# Supplementary Note: Sequence Changes in an Antibody Fv Against a Se/S Carrier Protein-like Domain

The target was the putative Se/S carrier protein-like domain-containing protein from *Helicobacter* sp. MIT 99-5507.

Target sequence: MQKKKNKAMKGYLIFDVDFYAFQVEKLLKQSKISHKITTIPREISSDCGIAIYIDDFSLVDLLLTNYNIPYKFKEIKN

Starting antibody Fv, with residues numbered sequentially along each chain: VH: EVQLQQSGAELVKAGASVKLSCPASGLTLTNNDMHWVKQRPEQGLEWIGRIDPGPGDTKFDPKFQGKATITADTSSNTAYLQLSSLTSEDTAVYYCAREQLLQLDYWGQGTTLTVSS VL: DIQMTQSSSSFSVSLGDRVTITCKATEDIYKALAWYQQKPGSAPRLLISGAFKLQTGVPSRFSGSGSGKDYTLSITSLQTEDVATYYCQQLFPVPLTFGGGTKLEIK

A model of the two together, with the target as the first chain:
Amino acid sequence: MQKKKNKAMKGYLIFDVDFYAFQVEKLLKQSKISHKITTIPREISSDCGIAIYIDDFSLVDLLLTNYNIPYKFKEIKN
Amino acid sequence: EVQLQQSGAELVKAGASVKLSCPASGLTLTNNDMHWVKQRPEQGLEWIGRIDPGPGDTKFDPKFQGKATITADTSSNTAYLQLSSLTSEDTAVYYCAREQLLQLDYWGQGTTLTVSS
Amino acid sequence: DIQMTQSSSSFSVSLGDRVTITCKATEDIYKALAWYQQKPGSAPRLLISGAFKLQTGVPSRFSGSGSGKDYTLSITSLQTEDVATYYCQQLFPVPLTFGGGTKLEIK
């Protein structure tokens, strides 16, 4: 339905295993969903690893859930 | 059910070209990268390359640059491998495989190519 | 470009054995690794992806592990149907590469 109508949550997808990040990047590219590969920001975690910045969490959450890909989401609030 | 029903065995003269086909059913090519893999008799597997059938983008192992061309026809749901300037080194079984999120989870039965002098 | 090495080309095995097959990458591949089983006359069958994730329909006696450059496939209690050649493959980035294969043979 109209799940992105009023408010799109932005932030970072974080993964326990980098392979999941590679899979998600592929999936987002195939689905033509805006994203950016980056490292995990220090203000979010001191852990090293790959993160994916996204503009619309609700769309991405639905997609990743359908593929059973585990992730954590850290919202960036203004 | 996903099926990749590859074309039948080929006997081709050295110096010629051949085009092998990989018709797919149970999947839509525009949603799946398609890979080609070579296996010489009694030898291991070699990745040739892959195509993203949506934009038609291809990537190849450097060893197959200039030897192999990979195409896809989304209207017939078929991927193709063309091999040029055939030599005895091209005698092999050629597999197509579909990729789901970096995983080659379905493979065709293979096409045997024999290159004669 | 990343190269994959399986140090043993063959193992002599007995039914019921525990078998461990190794695969080494020239660079860290971050668990982007698959294992395949191939029997004569047949296409490879995907057994494990992501170094550890068992594919649907693959018996639980198969398992995968490893990180960095070093990965293993283990088979507990070897069955007759497990006699095959096993390949590892690096899954990202392109070009993709396979290990040379490890053939299991009955003693």

All structures and all effects on binding described here were computed by a structure prediction model; none was measured in a laboratory.

## Heavy-chain CDR-H3 and the light-chain loops

The first design paired two heavy-chain CDR-H3 mutations, E99P and L101M. On the matter of E99P with L101M, predicted binding suffered badly against the starting antibody, which remained the working design. Heavy-chain E99 had formed a salt bridge with target K26. Heavy-chain L101 had packed against target Q23, L27 and Y67, and its backbone had hydrogen-bonded to Q23. With both mutations present, the model could not place either residue reliably. Proline carries no charge to offer K26, which probably contributed, but the two changes were not separated.

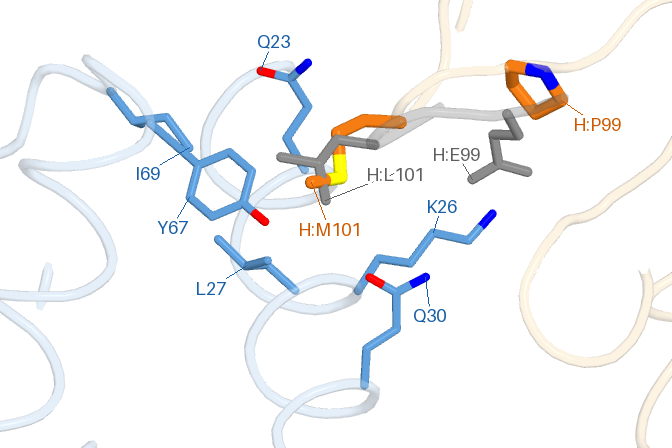
Close-up of heavy-chain E99P and L101M with target residues Q23, K26, L27, Q30, Y67 and I69; the old side chains are gray, the new ones orange and the target's residues blue. Throughout, dashed lines are the polar contacts of just the one model drawn; only those that persist from model to model count as bonds in the text.

The next design changed the light chain at G50L in CDR-L2 and L91R in CDR-L3. What G50L and L91R did together, basically, was reduce predicted binding by a wide margin, so neither was kept. Light-chain G50 had made only slight contact with target F19, while light-chain L91 had packed against that same phenylalanine. Neither replacement was positioned with confidence. Arginine puts a positive charge where a greasy side chain had met an aromatic ring, a plausible cost, though G50L may have mattered as much.

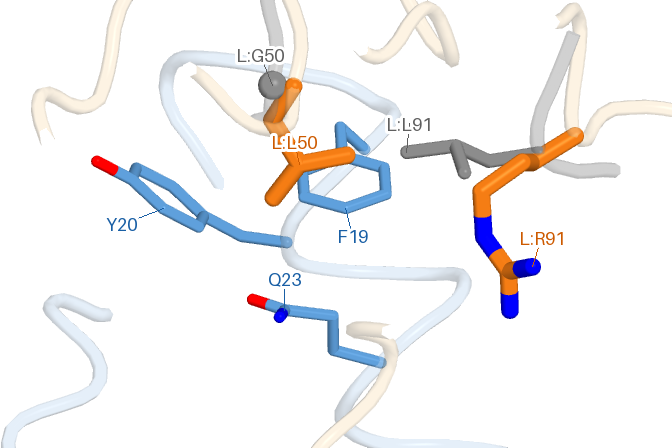
Close-up of light-chain G50L and L91R, with the variant laid onto the earlier design's pose, near target residues F19, Y20 and Q23.

## Heavy-chain CDR-H1 and its neighbors

Heavy-chain D33E, in CDR-H1, was then tried alone. The model suggested that D33E left affinity for the target about where it was, and the working design stayed unchanged. Aspartate 33 had formed a salt bridge with target K26, and glutamate formed the same one. Elsewhere, light-chain Y30 lost its packing on target D18, and light-chain A32 its packing on target F22. The likeliest reason for the small effect is that the negative charge facing K26 was preserved.

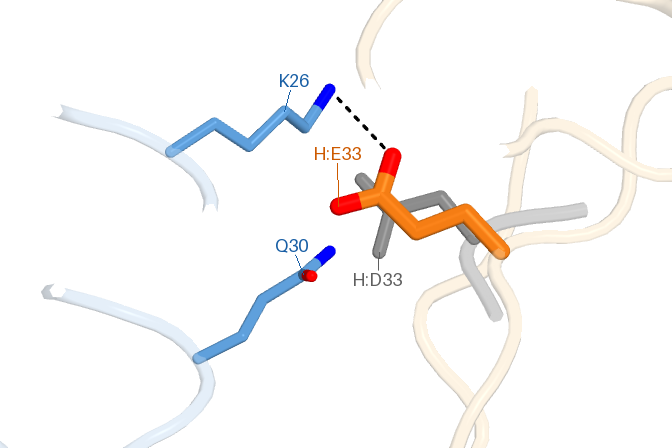
Close-up of heavy-chain D33E with target residues K26 and Q30.

Another design combined heavy-chain D33L in CDR-H1 with heavy-chain L102I in CDR-H3. The binder bearing D33L and L102I was predicted to engage the target far less tightly than the working design did, and it was set aside. Heavy-chain D33 had been bonded to target K26, and heavy-chain L102 had packed against target F19, F22 and Q23. The model gave no trustworthy position for either new side chain. Leucine cannot form a salt bridge with lysine, which may explain part of the loss; the share due to L102I is unknown.

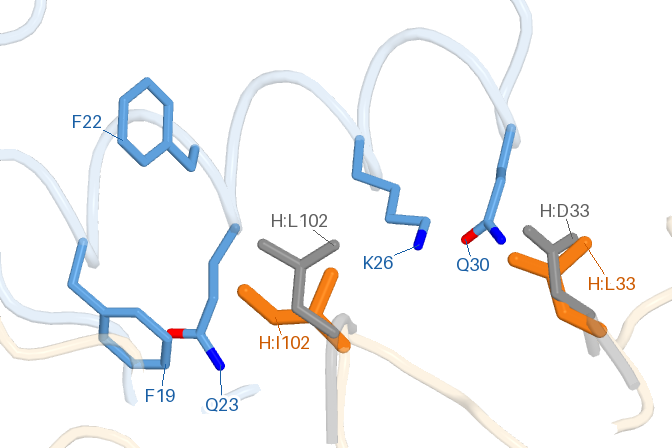
Close-up of heavy-chain D33L and L102I with target residues F19, F22, Q23, K26 and Q30.

## Light-chain CDR-L3 and CDR-L1

Light-chain F92L, in CDR-L3, came next. The F92L variant's engagement with the target likely intensified, a plain improvement over the working design, and the mutation was carried forward. Phenylalanine 92 had packed on target F22, and the smaller leucine still did. The other listed changes were losses: light-chain Y30 no longer packed on target D18, nor light-chain A32 on target F19 and F22. The contacts therefore do not explain the gain; they show only that an aliphatic side chain was enough to keep F22 covered.

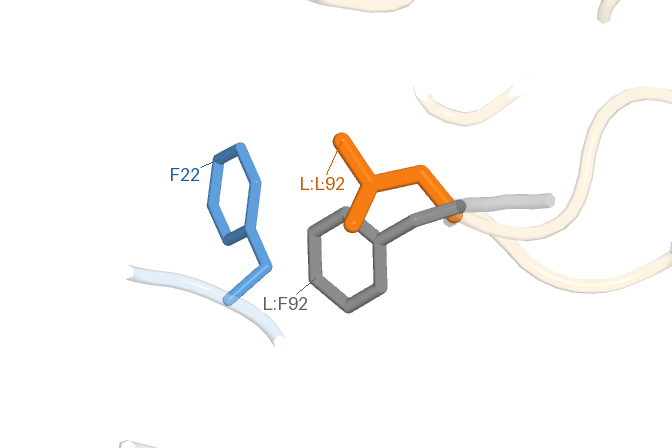
Close-up of light-chain F92L with target residue F22.

Two CDR1 mutations were then added to that version: heavy-chain L29I and light-chain K31E. On the matter of L29I with K31E, predicted binding improved plainly, and both entered the working design. Heavy-chain position 29 had no steady target contact before or after. Light-chain position 31 packed on target V17 in both forms, but glutamate also brought a negative charge close to the like-charged target D18. Light-chain A32 regained its packing on target F19. That contact may have helped, but the proximity of like charges looks unfavorable, and the source of the gain stays open.

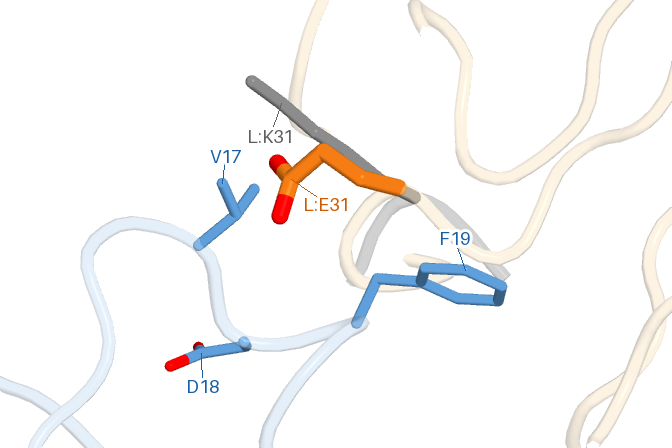
Close-up of light-chain K31E with target residues V17, D18 and F19.

The following design changed two adjacent CDR-L1 residues on the light chain, E31S and A32V. What E31S and A32V did together, basically, was boost predicted binding, again plainly, and both were retained. Serine 31 gave up the packing on target V17, keeping only slight contact with target F19, but it also removed the negative charge near target D18. Valine 32 packed on both F19 and F22, where alanine had reached only F19. Heavy-chain L102 additionally packed on target K26. Lost repulsion and a larger nonpolar side chain both fit the result, without showing which counted for more.

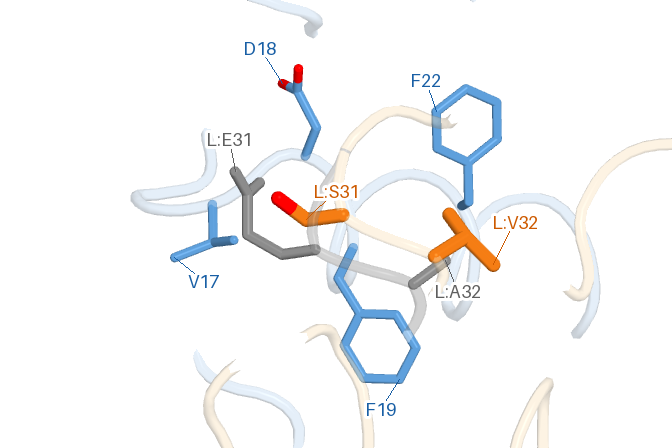
Close-up of light-chain E31S and A32V with target residues V17, D18, F19 and F22.

## Heavy-chain CDR-H1 and light-chain CDR-L2

Against this updated working design, heavy-chain D33Y in CDR-H1 was paired with light-chain G50S in CDR-L2. The model suggested that D33Y and G50S left affinity for the target much lower than before, and neither was adopted. Heavy-chain D33 had held its salt bridge with target K26; light-chain G50 had made marginal contact with target F19. Neither new residue could be placed reliably. Tyrosine lacks the negative charge that had paired with K26, a likely part of the problem, although G50S was present too.

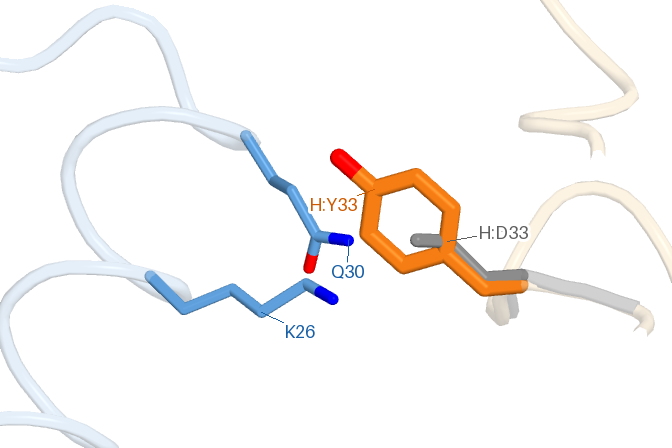
Close-up of heavy-chain D33Y, with the variant laid onto the earlier design's pose, near target residues K26 and Q30.

Two light-chain CDR-L2 mutations, G50Y and F52K, were tested next. The binder bearing G50Y and F52K was predicted to engage the target far less tightly than the working design did, which therefore stood. Tyrosine 50 packed on target Y67, but lysine 52 lost phenylalanine's packing on target V17 and Y20. The whole binding pose shifted. Heavy-chain L101 moved its backbone hydrogen bond from target Q23 to Q30 and stopped packing on Q23, while heavy-chain L102 lost target F22. New contacts included a salt bridge from heavy-chain D52 to target K29 and packing of light-chain Y30 on V17. Replacing an aromatic ring with a charged chain beside V17 and Y20 probably hurt, but the pair was not separated.

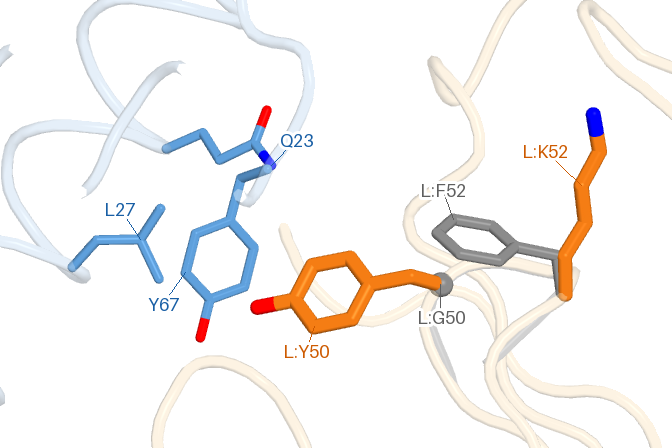
Close-up of light-chain G50Y and F52K, with the old binder laid onto the new pose, near target residues Q23, L27 and Y67.

Light-chain G50T then altered that CDR-L2 glycine by itself. The G50T variant's engagement with the target likely faded, and by a large margin, so glycine was kept. Glycine 50 had only skimmed target F19, and threonine made no steady target contact at all. So slight a lost contact hardly accounts for so large an effect. One possible reason is that this position has little room for any side chain, since glycine has none.

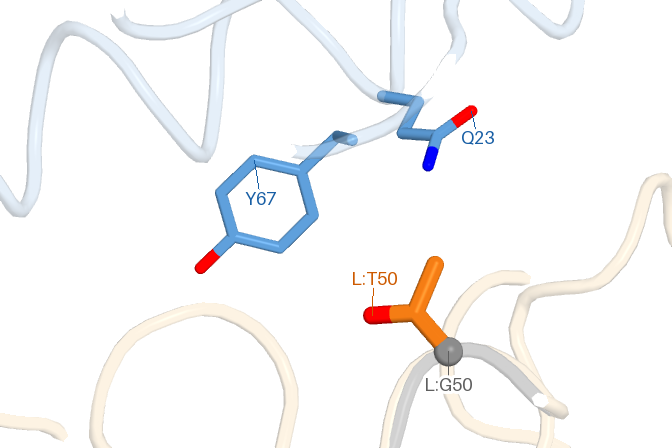
Close-up of light-chain G50T, with the old binder laid onto the new pose, near target residues Q23 and Y67.

## CDR-L1, CDR-H1 and CDR-H3

Light-chain Y30I and S31Y, neighbors in CDR-L1, were introduced together. On the matter of Y30I with S31Y, predicted binding suffered heavily, and the working design was unchanged. Isoleucine 30 packed on target D18 and F22, just as tyrosine had. Position 31 still made only slight contact with target F19. The one listed loss was the packing of heavy-chain L102 on target K26. These contacts do not explain so large a drop.

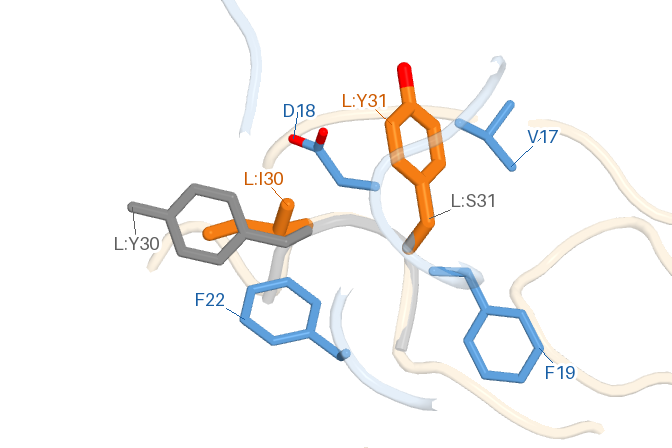
Close-up of light-chain Y30I and S31Y with target residues V17, D18, F19 and F22.

The next design joined heavy-chain D33N in CDR-H1 to heavy-chain Q100A in CDR-H3. What D33N and Q100A did together, basically, was reduce predicted binding severely, and both were dropped. Asparagine 33 made only marginal contact with target K26 in place of aspartate's salt bridge. Alanine 100 lost glutamine's slight contact with target Y67. Asparagine is close to aspartate in size but uncharged, so the missing charge is the likelier cause, though Q100A cannot be excluded.

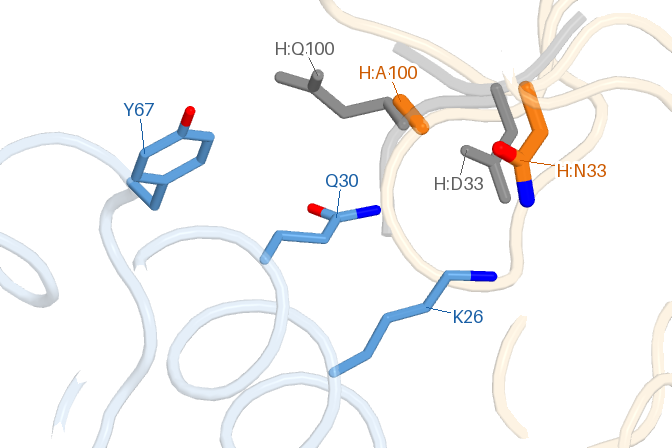
Close-up of heavy-chain D33N and Q100A with target residues K26, Q30 and Y67.

Light-chain Y30S tested CDR-L1 position 30 alone. The model suggested that Y30S left affinity for the target about where it was, and tyrosine stayed in the working design. Tyrosine 30 had packed on target D18 and F22; the much smaller serine kept F22 but lost D18. Heavy-chain L102 also lost its packing on target K26. Apparently neither lost contact was essential to the prediction.

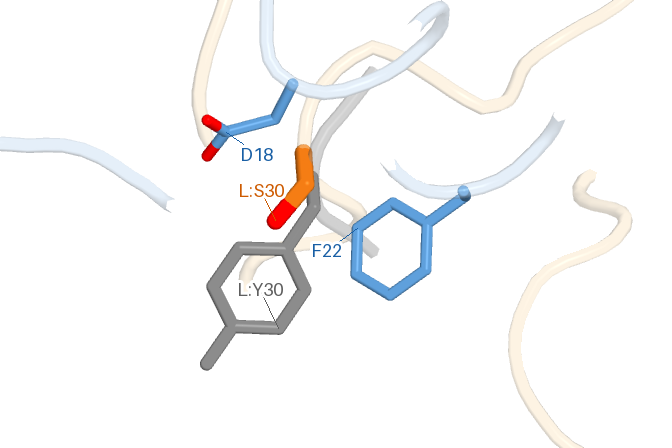
Close-up of light-chain Y30S with target residues D18 and F22.

Light-chain I29V and S31Y, both in CDR-L1, followed. The binder bearing I29V and S31Y was predicted to engage the target about as tightly as the working design did, so neither change was carried forward. Position 29 touched nothing on the target steadily in either form. Tyrosine 31 packed on target V17, where serine had only brushed target F19. The added packing brought no visible benefit, and the contacts do not say why.

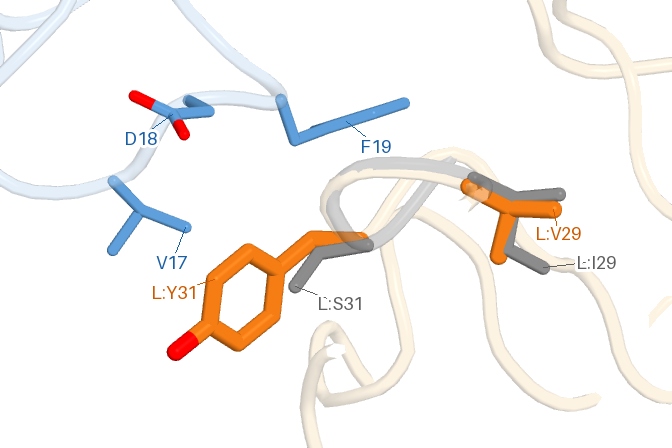
Close-up of light-chain I29V and S31Y with target residues V17, D18 and F19.

## Heavy-chain loops around target K26

Heavy-chain L101K, in CDR-H3, was tried alone. The L101K variant's engagement with the target likely faded, and steeply, so leucine was kept. Yet lysine retained every contact listed for leucine: the backbone hydrogen bond to target Q23 and packing on Q23, L27 and Y67. Heavy-chain D33 even gained a hydrogen bond to target Q30. The contact list misses the cost, which plausibly came from setting a positive charge against nonpolar L27 and the ring of Y67.

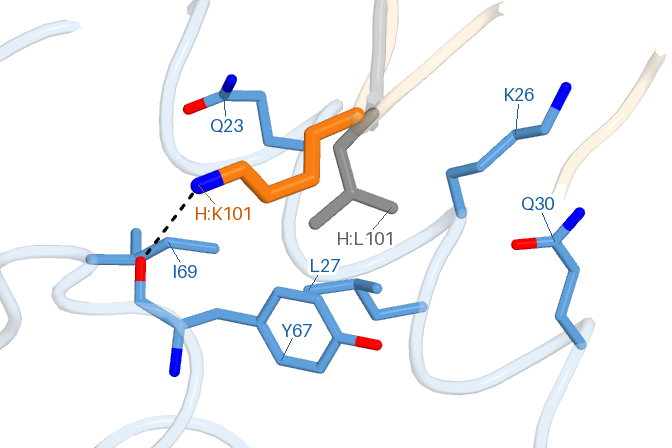
Close-up of heavy-chain L101K with target residues Q23, K26, L27, Q30, Y67 and I69.

Heavy-chain R50Y was the next single change, in CDR-H2. On the matter of R50Y, predicted binding was essentially unaffected, and arginine remained. Arginine 50 had placed its positive charge close to the like-charged target K26. Tyrosine removed that charge but made no steady target contact of its own. Any relief from repulsion was evidently too small, or too well offset, to show.

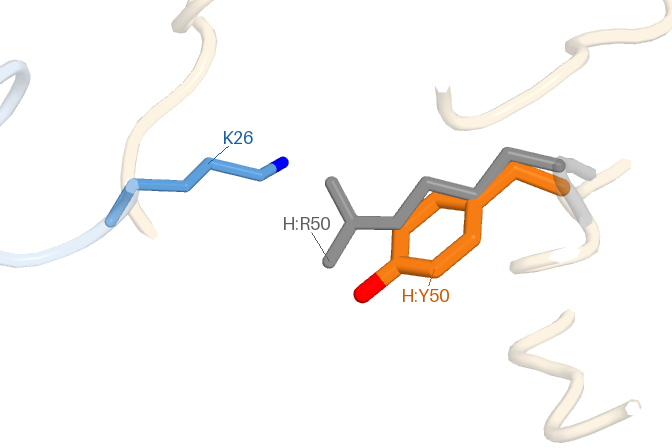
Close-up of heavy-chain R50Y with target residue K26.

Heavy-chain E99Y returned to CDR-H3, this time as a lone mutation. What E99Y did, basically, was reduce predicted binding by a large amount, and glutamate was retained. Tyrosine packed on target K26 but could not replace glutamate's salt bridge. The pose shifted, and heavy-chain D33 lost its own salt bridge with K26, while heavy-chain R50 no longer sat close to that lysine. Losing the negative charge at position 99 is the most direct explanation.

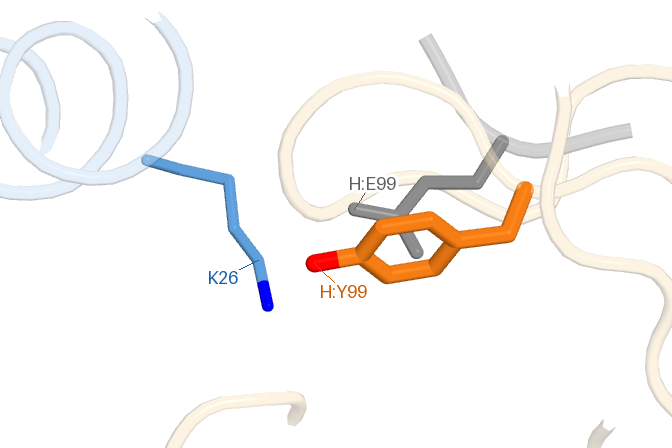
Close-up of heavy-chain E99Y with target residue K26.

Heavy-chain D33S in CDR-H1 was combined with light-chain S31R in CDR-L1. The model suggested that D33S and S31R left affinity for the target far lower than before, and the working design stood. Serine 33 made only slight contact with target K26 and Q30, without aspartate's salt bridge. Arginine 31 formed a new salt bridge with target D18, which evidently did not compensate. The loss of charge opposite K26 probably weighed heavily, but the two effects were not isolated.

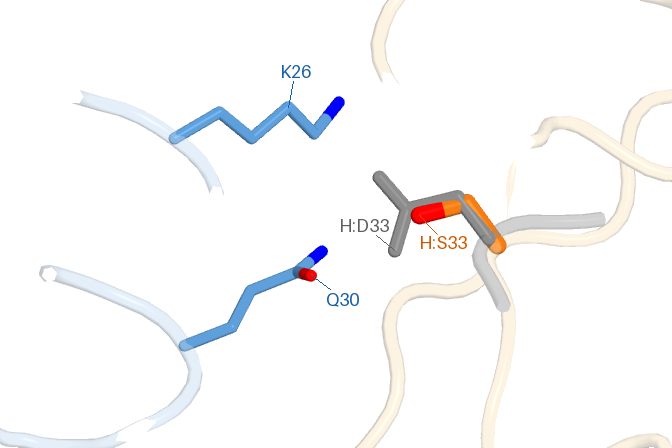
Close-up of heavy-chain D33S with target residues K26 and Q30.

## The final design

The best design overall was the one reached with light-chain E31S and A32V. Relative to the starting antibody, it carried heavy-chain L29I and light-chain K31S, A32V and F92L. Its predicted binding was far better than the start's, although the model was only moderately confident in the interface.

Final sequence: VH: EVQLQQSGAELVKAGASVKLSCPASGLTITNNDMHWVKQRPEQGLEWIGRIDPGPGDTKFDPKFQGKATITADTSSNTAYLQLSSLTSEDTAVYYCAREQLLQLDYWGQGTTLTVSS VL: DIQMTQSSSSFSVSLGDRVTITCKATEDIYSVLAWYQQKPGSAPRLLISGAFKLQTGVPSRFSGSGSGKDYTLSITSLQTEDVATYYCQQLLPVPLTFGGGTKLEIK

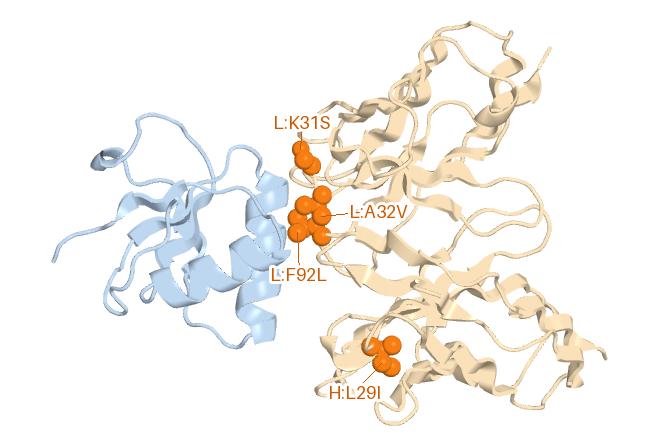
The whole final complex, with the target in pale blue, the binder in pale orange, and the side chains that differ from the start as orange spheres.

## What this target wants from a binder

The predictions favor negative charge opposite target K26, supplied by heavy-chain D33 and E99. At position 33, glutamate was tolerated, while leucine, tyrosine, asparagine and serine all accompanied large losses, each alongside a second mutation. At position 99, tyrosine alone was costly.

They also favor nonpolar side chains over the target's F19, F22, L27 and Y67. Heavy-chain L101 and L102 and light-chain V32 and L92 fill this role in the final design. Lysine at heavy-chain 101 was costly by itself. Light-chain F52 covers target V17 and Y20, and L91 packed on F19 in the starting antibody; charged replacements at both are best avoided, though each was tested only beside a change at G50.

Light-chain G50 is best left as glycine: threonine alone was predicted to be very harmful, and leucine, serine and tyrosine appeared only in designs that fared badly.

Other positions look more forgiving. Heavy-chain R50 could become tyrosine, and light-chain Y30 could become serine, with little predicted effect. At light-chain 31, serine belongs to the best design, and tyrosine was neutral beside I29V but not beside Y30I, a difference the contacts leave unexplained. A new contact there, even a salt bridge to target D18, is no substitute for the acidic pair facing K26.